Client: A tyrosine on one of the target's strands lies where two loops of my nanobody meet it. The target is a surface-adhesin protein E-like domain-containing protein from Desulfuromonadia.

Its sequence is: MKRSWGIWALTAALTIMAPSAVPVSPAYAADDQWVLLDEDPSTSRYYYDTTSIVQDDEDSVTVRTKAVYTAEGKADALDTIGHPKGFEDLADTNFYYTINCSDDMSRLEKVVHRDSTGRTIKEYLLAGKTPWEQIEADTRMSLLRDAVCD

The starting nanobody, numbered sequentially along the chain, is: QLQLVESGGGLVQPGGSLRLSCEASGFTGDYYITGWYRQAPGKQRELVAFITDFGETKYADSVKGRFTISRDNAKNTVYLQMNSLRPEDTAIYYCAKYLPNGSRRDDTSSRYWGKGTPVTVSS

A model of the two together, with the target as the first chain:
Amino acid sequence: MKRSWGIWALTAALTIMAPSAVPVSPAYAADDQWVLLDEDPSTSRYYYDTTSIVQDDEDSVTVRTKAVYTAEGKADALDTIGHPKGFEDLADTNFYYTINCSDDMSRLEKVVHRDSTGRTIKEYLLAGKTPWEQIEADTRMSLLRDAVCD
Amino acid sequence: QLQLVESGGGLVQPGGSLRLSCEASGFTGDYYITGWYRQAPGKQRELVAFITDFGETKYADSVKGRFTISRDNAKNTVYLQMNSLRPEDTAIYYCAKYLPNGSRRDDTSSRYWGKGTPVTVSS
């Protein structure tokens, strides 16, 4: 009778597995939240939050994203907005979008600037105040659309 | 349809003054940064001044003390008062509106540009 090495390894693996080498951890679930869409070492790493995706109606989804700045990207972002007081520790910017998957349009709903501890520096509540924009090919927005639309 | 229309450019003698206007249509809310940029022949477009949604202002060093940016929300218009004009201020002046989202790489928020208004400072 041929036994798999799994039963034989069970005896030896019990010795190795007993030191808790296999973690039982919520950290495994957290690995799936933020998915990298694009990376530019001179600006930022761009992610979307898989846990934030909400089907708004039959054609539209809402989703949270973030740009996590490199040192060069932080300097560029600060120069663009005028180095406002309180932004010295800017680490990332979160964006909340609605994407209409049927007509390939996006709308920005909220912007949140955060420091290195994840604390909000400033937020902009934009729902109902921004235009719908066409999603252009070969953009971060096109990568986001591809990830969240069927 | 979102649109920015610049006006107030022209020919002026050194030491003179001009007031540029940027009238916005189709924009809702007051959260946009509005900026004036200029481009001289053969040069890259450069920032002149901007005003944030909080009313904070920034000026290029070359214009500080001579130029003043202001806005009139009732008219949906941003102004650039240009005093003590010099020949090196000669350029096409462009109005821009953009969200304060920071990243130049981030093409997920638009910058909106007018077509420009020419300013010539010459005797």

Consultant: None of these binders has been made or assayed, so every structure and outcome is a prediction.

Client: Were the binder to carry serine in place of Gly29 in CDR1 and glutamate in place of Thr108 in CDR3, how would it fare?

Consultant: Likely better than the start, so this becomes the working design. Neither old residue has a steady contact. Ser29 grazes the target's Leu126 and Lys129, while Glu108 finds no lasting partner in this model, so the contacts explain little of the gain.

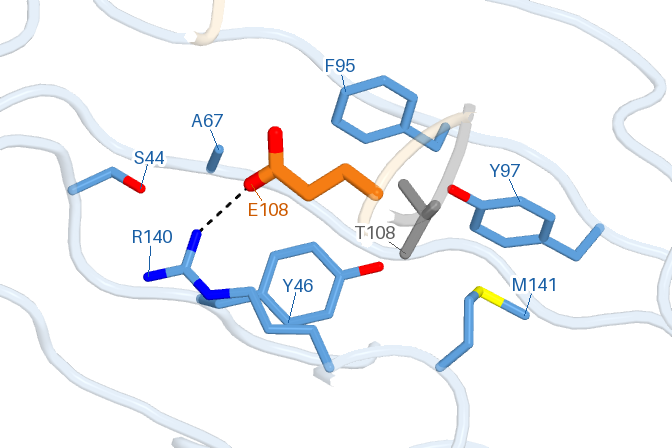
Glutamate (orange) in place of Thr108 (gray), with target residues including Tyr46, Phe95 and Arg140 in blue. Throughout, dashed lines are the polar contacts of just the one model drawn; the text follows the consensus of the predictions, so the two can differ.

Client: Do valine in place of Asn101 and lysine in place of Ser110, both in CDR3, leave binding unchanged?

Consultant: No, predicted binding rises sharply, and both are kept. Val101 retains asparagine's contact with the target's Phe95 and adds Val111, a hydrophobic pair that plausibly prefers a nonpolar neighbor. Lys110 rests against the target's acidic Glu133, which serine hardly reaches. Either replacement could account for the gain.

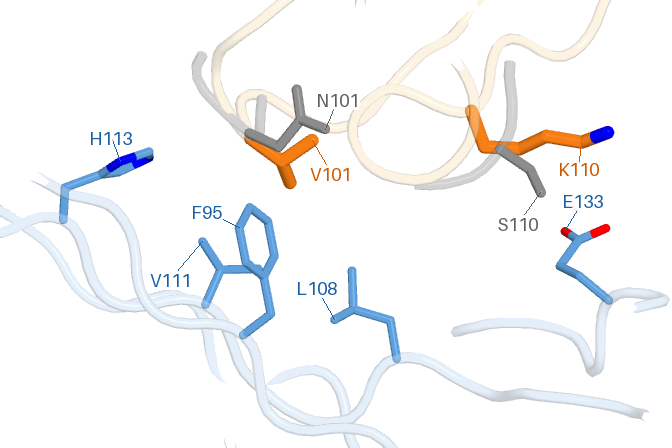
Valine in place of Asn101 and lysine in place of Ser110, with the target's Phe95, Val111 and Glu133.

Client: With glutamate in place of Phe54 in CDR2 and tyrosine in place of Arg104 in CDR3, does it bind more tightly?

Consultant: No, about as tightly in the predictions, so neither is kept. Position 54 trades contact with the target's Pro84 for a salt bridge to Lys122. Position 104 gives up a salt bridge and a backbone hydrogen bond to the target's Asp76. The gain and loss may cancel.

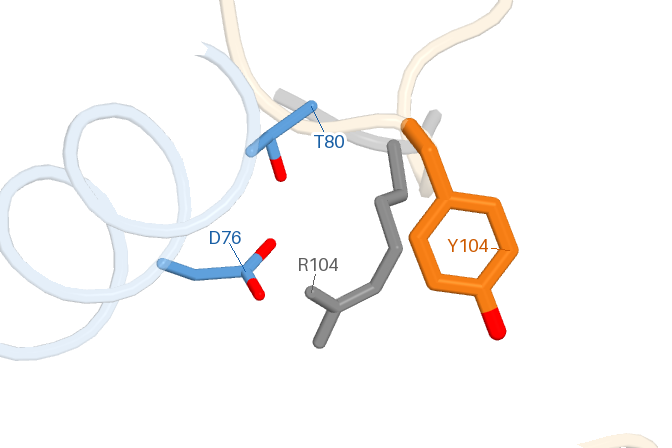
Tyrosine in place of Arg104, with the target's Asp76 and Thr80.

Client: How would it fare with valine in place of Leu99 and methionine in place of Asp107, both in CDR3?

Consultant: Likely far worse than the working design, which stands. Val99 still meets the target's Leu126. Asp107, however, lies against the target's Thr139 and Arg140 and hydrogen-bonds to the backbone of Arg140 and Met141. Methionine cannot mimic that carboxylate and sits by the target's Thr80 instead, suggesting that the loop loses an anchor.

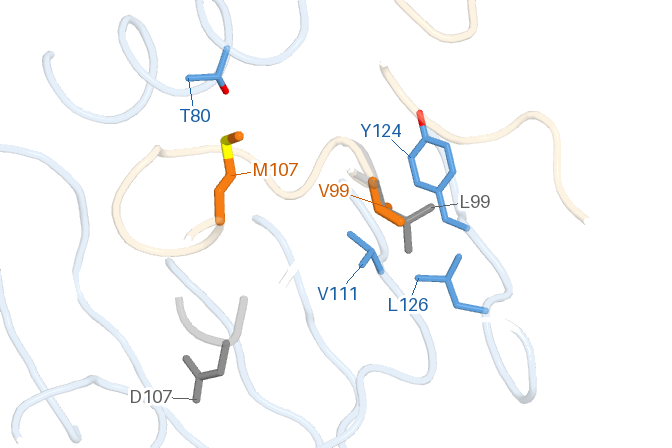
Methionine in place of Asp107 and valine in place of Leu99, with the old binder overlaid on the new pose beside the target's Thr80 and Leu126.

Client: Is binding unchanged by phenylalanine in place of Tyr31 in CDR1 and glycine in place of Ser103 in CDR3?

Consultant: Yes, modelled binding is about the same, and neither is adopted. Phe31 keeps tyrosine's contacts with the target's Tyr124 and Leu126 and adds Lys129, so the hydroxyl seems dispensable. Position 103 only skims the target's helix around Asp76 either way.

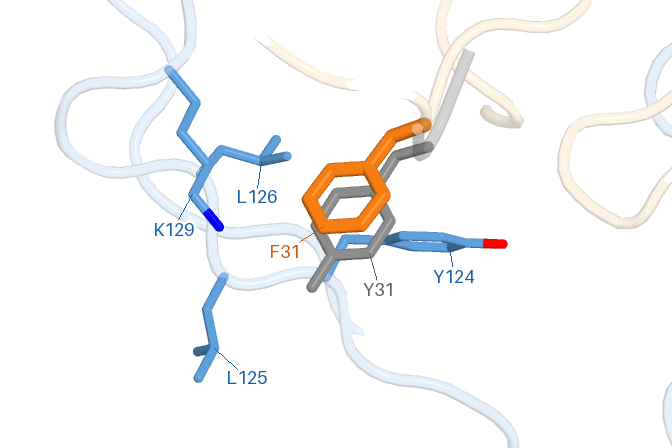
Phenylalanine in place of Tyr31, with the target's Tyr124, Leu126 and Lys129.

Client: Does the design with glycine in place of Asp53 in CDR2 and arginine in place of Tyr112 in CDR3 bind more tightly?

Consultant: No, it is predicted to bind far less tightly and is dropped. Glycine loses Asp53's hydrogen bond to the target's Tyr124, the tyrosine you describe. Arg112 forms a salt bridge with the target's Glu133, but Tyr112 already offers it a hydrogen bond and close packing. The binder's Ile33 and Phe50 also lose contact with the target's Ile81 and Gly82.

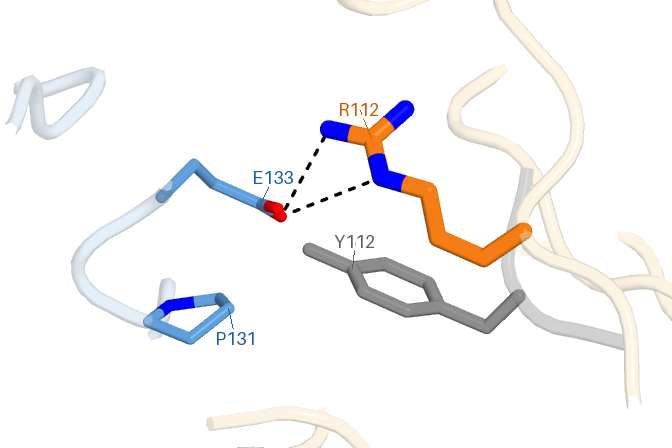
Arginine in place of Tyr112, with the target's Pro131 and Glu133.

Client: Were CDR3 to carry glutamine in place of Tyr98 and tyrosine in place of Pro100, how would the binder do?

Consultant: Likely much worse, so both are set aside. Tyr98 leans on the target's Thr80 and hydrogen-bonds to its backbone, whereas glutamine scarcely reaches it. Pro100 fits against the target's Ile81 and Tyr124, with a backbone hydrogen bond to His113, and tyrosine keeps none of this. Proline's compact, rigid ring may help shape the loop.

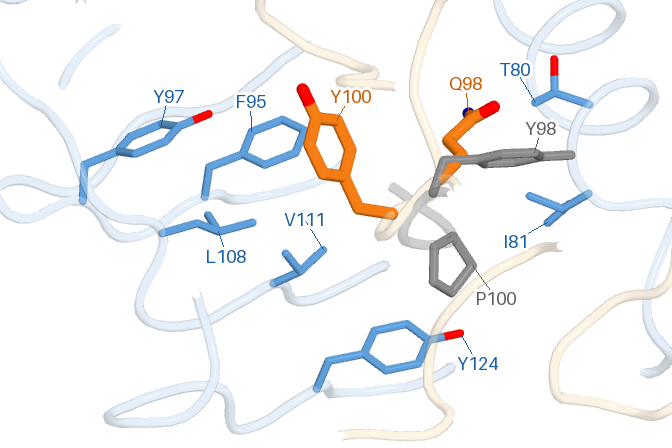
Tyrosine in place of Pro100 and glutamine in place of Tyr98, with the target's Thr80, Ile81, Val111 and Tyr124.

Client: Do asparagine in place of Glu56 in CDR2 and methionine in place of Lys110 leave binding as it is?

Consultant: No, computed binding falls steeply, and neither is kept. Asn56, like glutamate, only brushes the target's loop around Gly82. Met110 still lies on the target's Glu133 but brings no complementary charge, which may matter. Elsewhere, the binder's Arg104 loses its packing and backbone hydrogen bond with the target's Asp76.

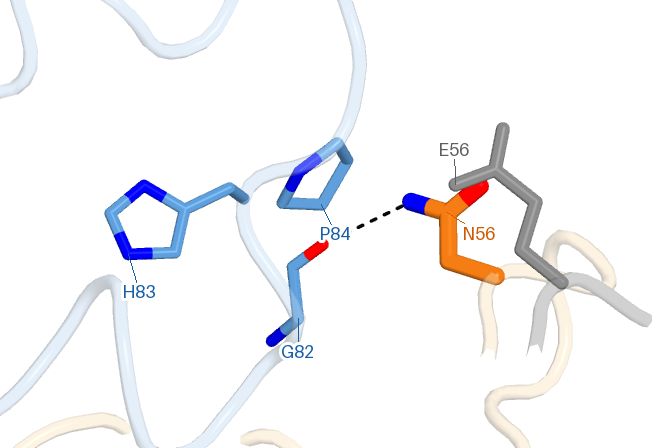
Asparagine in place of Glu56, with the target's Gly82, His83 and Pro84.

Client: Is binding tighter with glutamate in place of Arg104 and valine in place of Lys110?

Consultant: No, it is expected to be weaker, so the working design stays. Glu104 forfeits the salt bridge to the target's Asp76 and puts a like charge nearby, while the short Val110 hardly reaches the target's Glu133. Two acidic residues lose positive partners, a plausible cause of the decline.

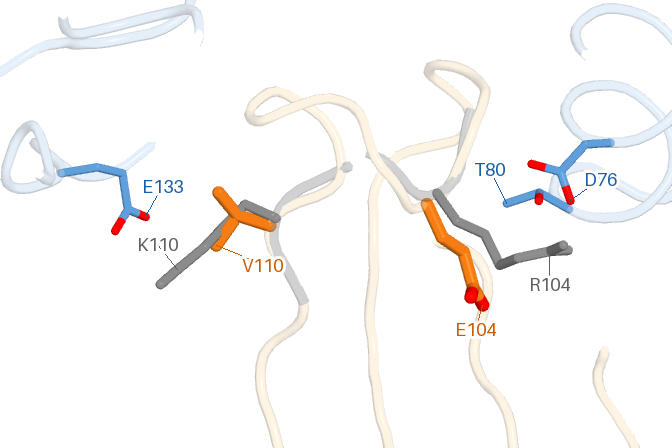
Glutamate in place of Arg104 and valine in place of Lys110, with the target's Asp76, Thr80 and Glu133.

Client: How would tyrosine in place of Asp53 and aspartate in place of Glu108 fare?

Consultant: Likely far worse, and neither goes forward. Tyr53 loses the hydrogen bond to the target's Tyr124. In the working design, Glu108 now rests against the target's Tyr46 and Phe95 and forms a salt bridge with Arg140. Aspartate has the same charge but is one carbon shorter, apparently too short to hold those contacts.

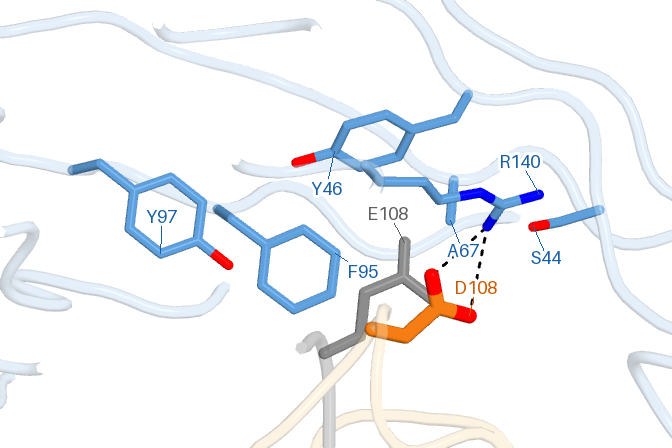
Aspartate in place of Glu108, with the target's Tyr46, Phe95, Tyr97 and Arg140.

Client: Does binding stay the same with valine in place of Gly102 and glycine in place of Glu108, both in CDR3?

Consultant: No, predicted binding drops a long way, and both are discarded. Val102 presses on the target's Ala77 and Thr80, which glycine only skims. Gly108 makes a backbone hydrogen bond to the target's Tyr97 but loses glutamate's packing and salt bridge. That loss, or crowding by valine, could be responsible.

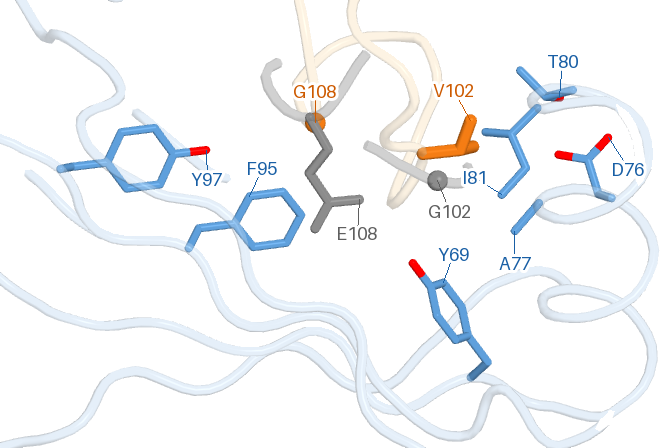
Valine in place of Gly102 and glycine in place of Glu108, with the target's Ala77, Thr80, Phe95 and Tyr97.

Client: With tyrosine in place of Phe54 and asparagine in place of Asp107, does it bind more tightly?

Consultant: No, less tightly by prediction, so neither is kept. Tyr54 meets the target's Pro84 just as phenylalanine does. Asn107 loses aspartate's hydrogen bonds to the target's backbone and only grazes Arg140. Since the two are similar in size, the carboxylate itself may be what suits this spot.

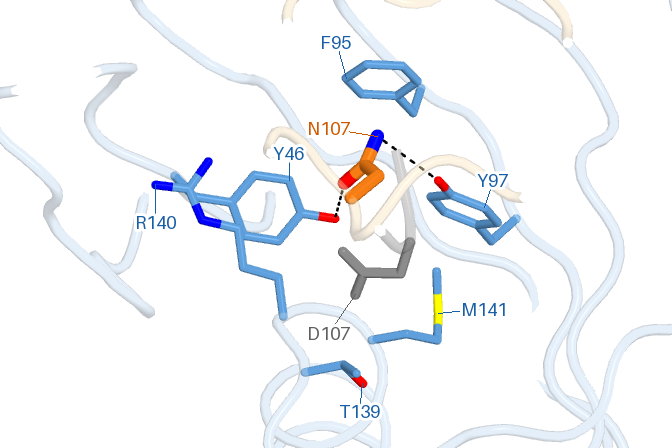
Asparagine in place of Asp107, with the target's Thr139, Arg140 and Met141.

Client: Were it to carry glycine in place of Ser103 and tyrosine in place of Lys110, how would it compare?

Consultant: Likely on par with the working design, which stays. Gly103 again makes only glancing contact. Tyr110 keeps contact with the target's Glu133, spreads over its Leu108, Thr130 and Pro131, and hydrogen-bonds to the backbone there. That may offset the lost charge and the binder's Tyr112 no longer packing against Glu133.

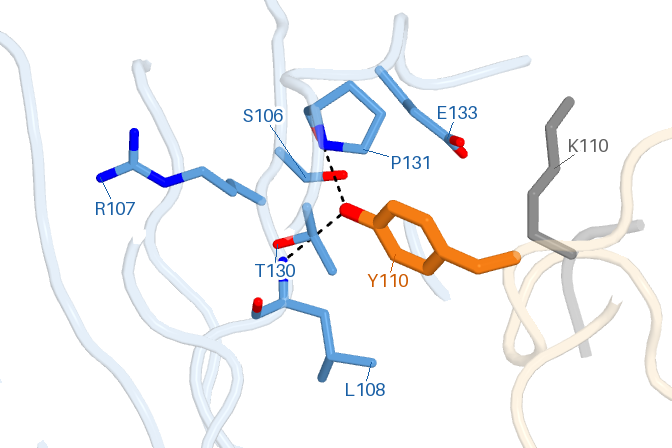
Tyrosine in place of Lys110, with the target's Leu108, Thr130, Pro131 and Glu133.

Client: Do isoleucine in place of Glu56 and glycine in place of Ser103 leave binding unchanged?

Consultant: No, predicted binding goes up, and this becomes the working design. Ile56 settles against the target's Gly82 and Pro84, a largely nonpolar stretch that glutamate hardly engages. Gly103 remains a light contact. Its other pairings come out even, which points toward isoleucine, although no design isolates it.

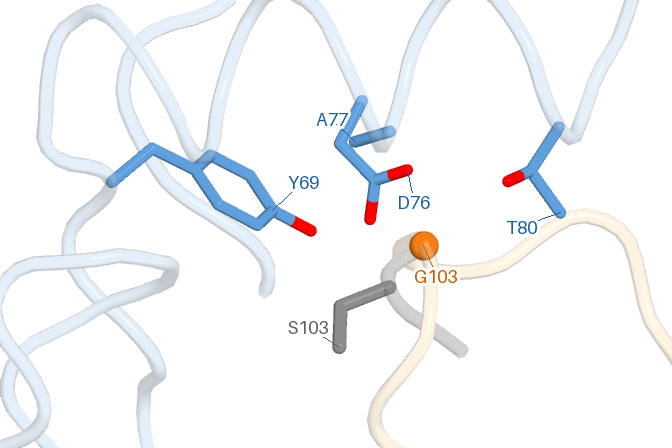
Glycine in place of Ser103, with the target's Tyr69, Asp76, Ala77 and Thr80.

Client: Does a design with phenylalanine in place of Asp53 and, in CDR3, methionine in place of Ser109 bind more tightly?

Consultant: No, modelled binding is far weaker, and it is dropped. Phe53 cannot hydrogen-bond to the target's Tyr124 and finds no steady partner. Position 109 shifts from brushing the target's Leu108 to brushing Thr80, and the binder's neighboring Glu108 loses its hold on the target's Tyr46, Phe95 and Tyr97. Either disruption could contribute.

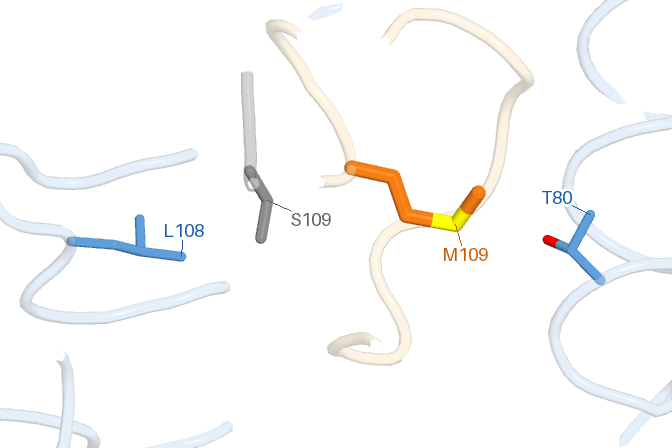
Methionine in place of Ser109, with the target's Thr80 and Leu108.

Client: Which design ranks highest overall?

Consultant: The one carrying Ser29, Ile56, Val101, Gly103, Glu108 and Lys110. It is predicted to bind far better than the start, with a confidently modelled interface.

Its sequence is: QLQLVESGGGLVQPGGSLRLSCEASGFTSDYYITGWYRQAPGKQRELVAFITDFGITKYADSVKGRFTISRDNAKNTVYLQMNSLRPEDTAIYYCAKYLPVGGRRDDESKRYWGKGTPVTVSS

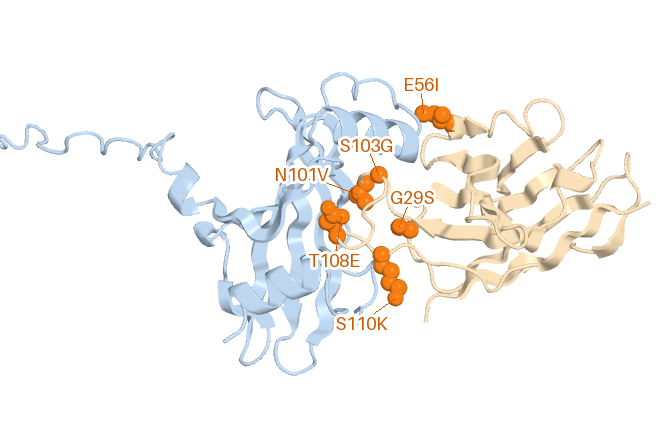
The whole final complex, with the target pale blue, the binder pale orange and side chains that differ from the start as orange spheres.

Client: What does this target want from a binder?

Consultant: The replacements come in pairs, so single positions are inferences. The predictions favor a CDR3 that combines packing with matched charges. Tyr98, Pro100 and a nonpolar Val101 cover the target's Thr80, Tyr124, Phe95 and Val111. Asp107 and the longer Glu108 engage the target's Arg140, while Arg104 and Arg105 face its acidic patches around Asp76 and Asp38. Beside the target's Glu133, position 110 suits lysine, or possibly tyrosine.

In CDR2, they favor Asp53 for its hydrogen bond to the target's Tyr124, and a hydrophobic residue at 56 against the target's Pro84. Phenylalanine at binder position 31 and glycine at 103 appear tolerated. They argue against bulk at 100, shortening Glu108, and giving up the aspartate at 53 or 107, since every design that does so ranks lower.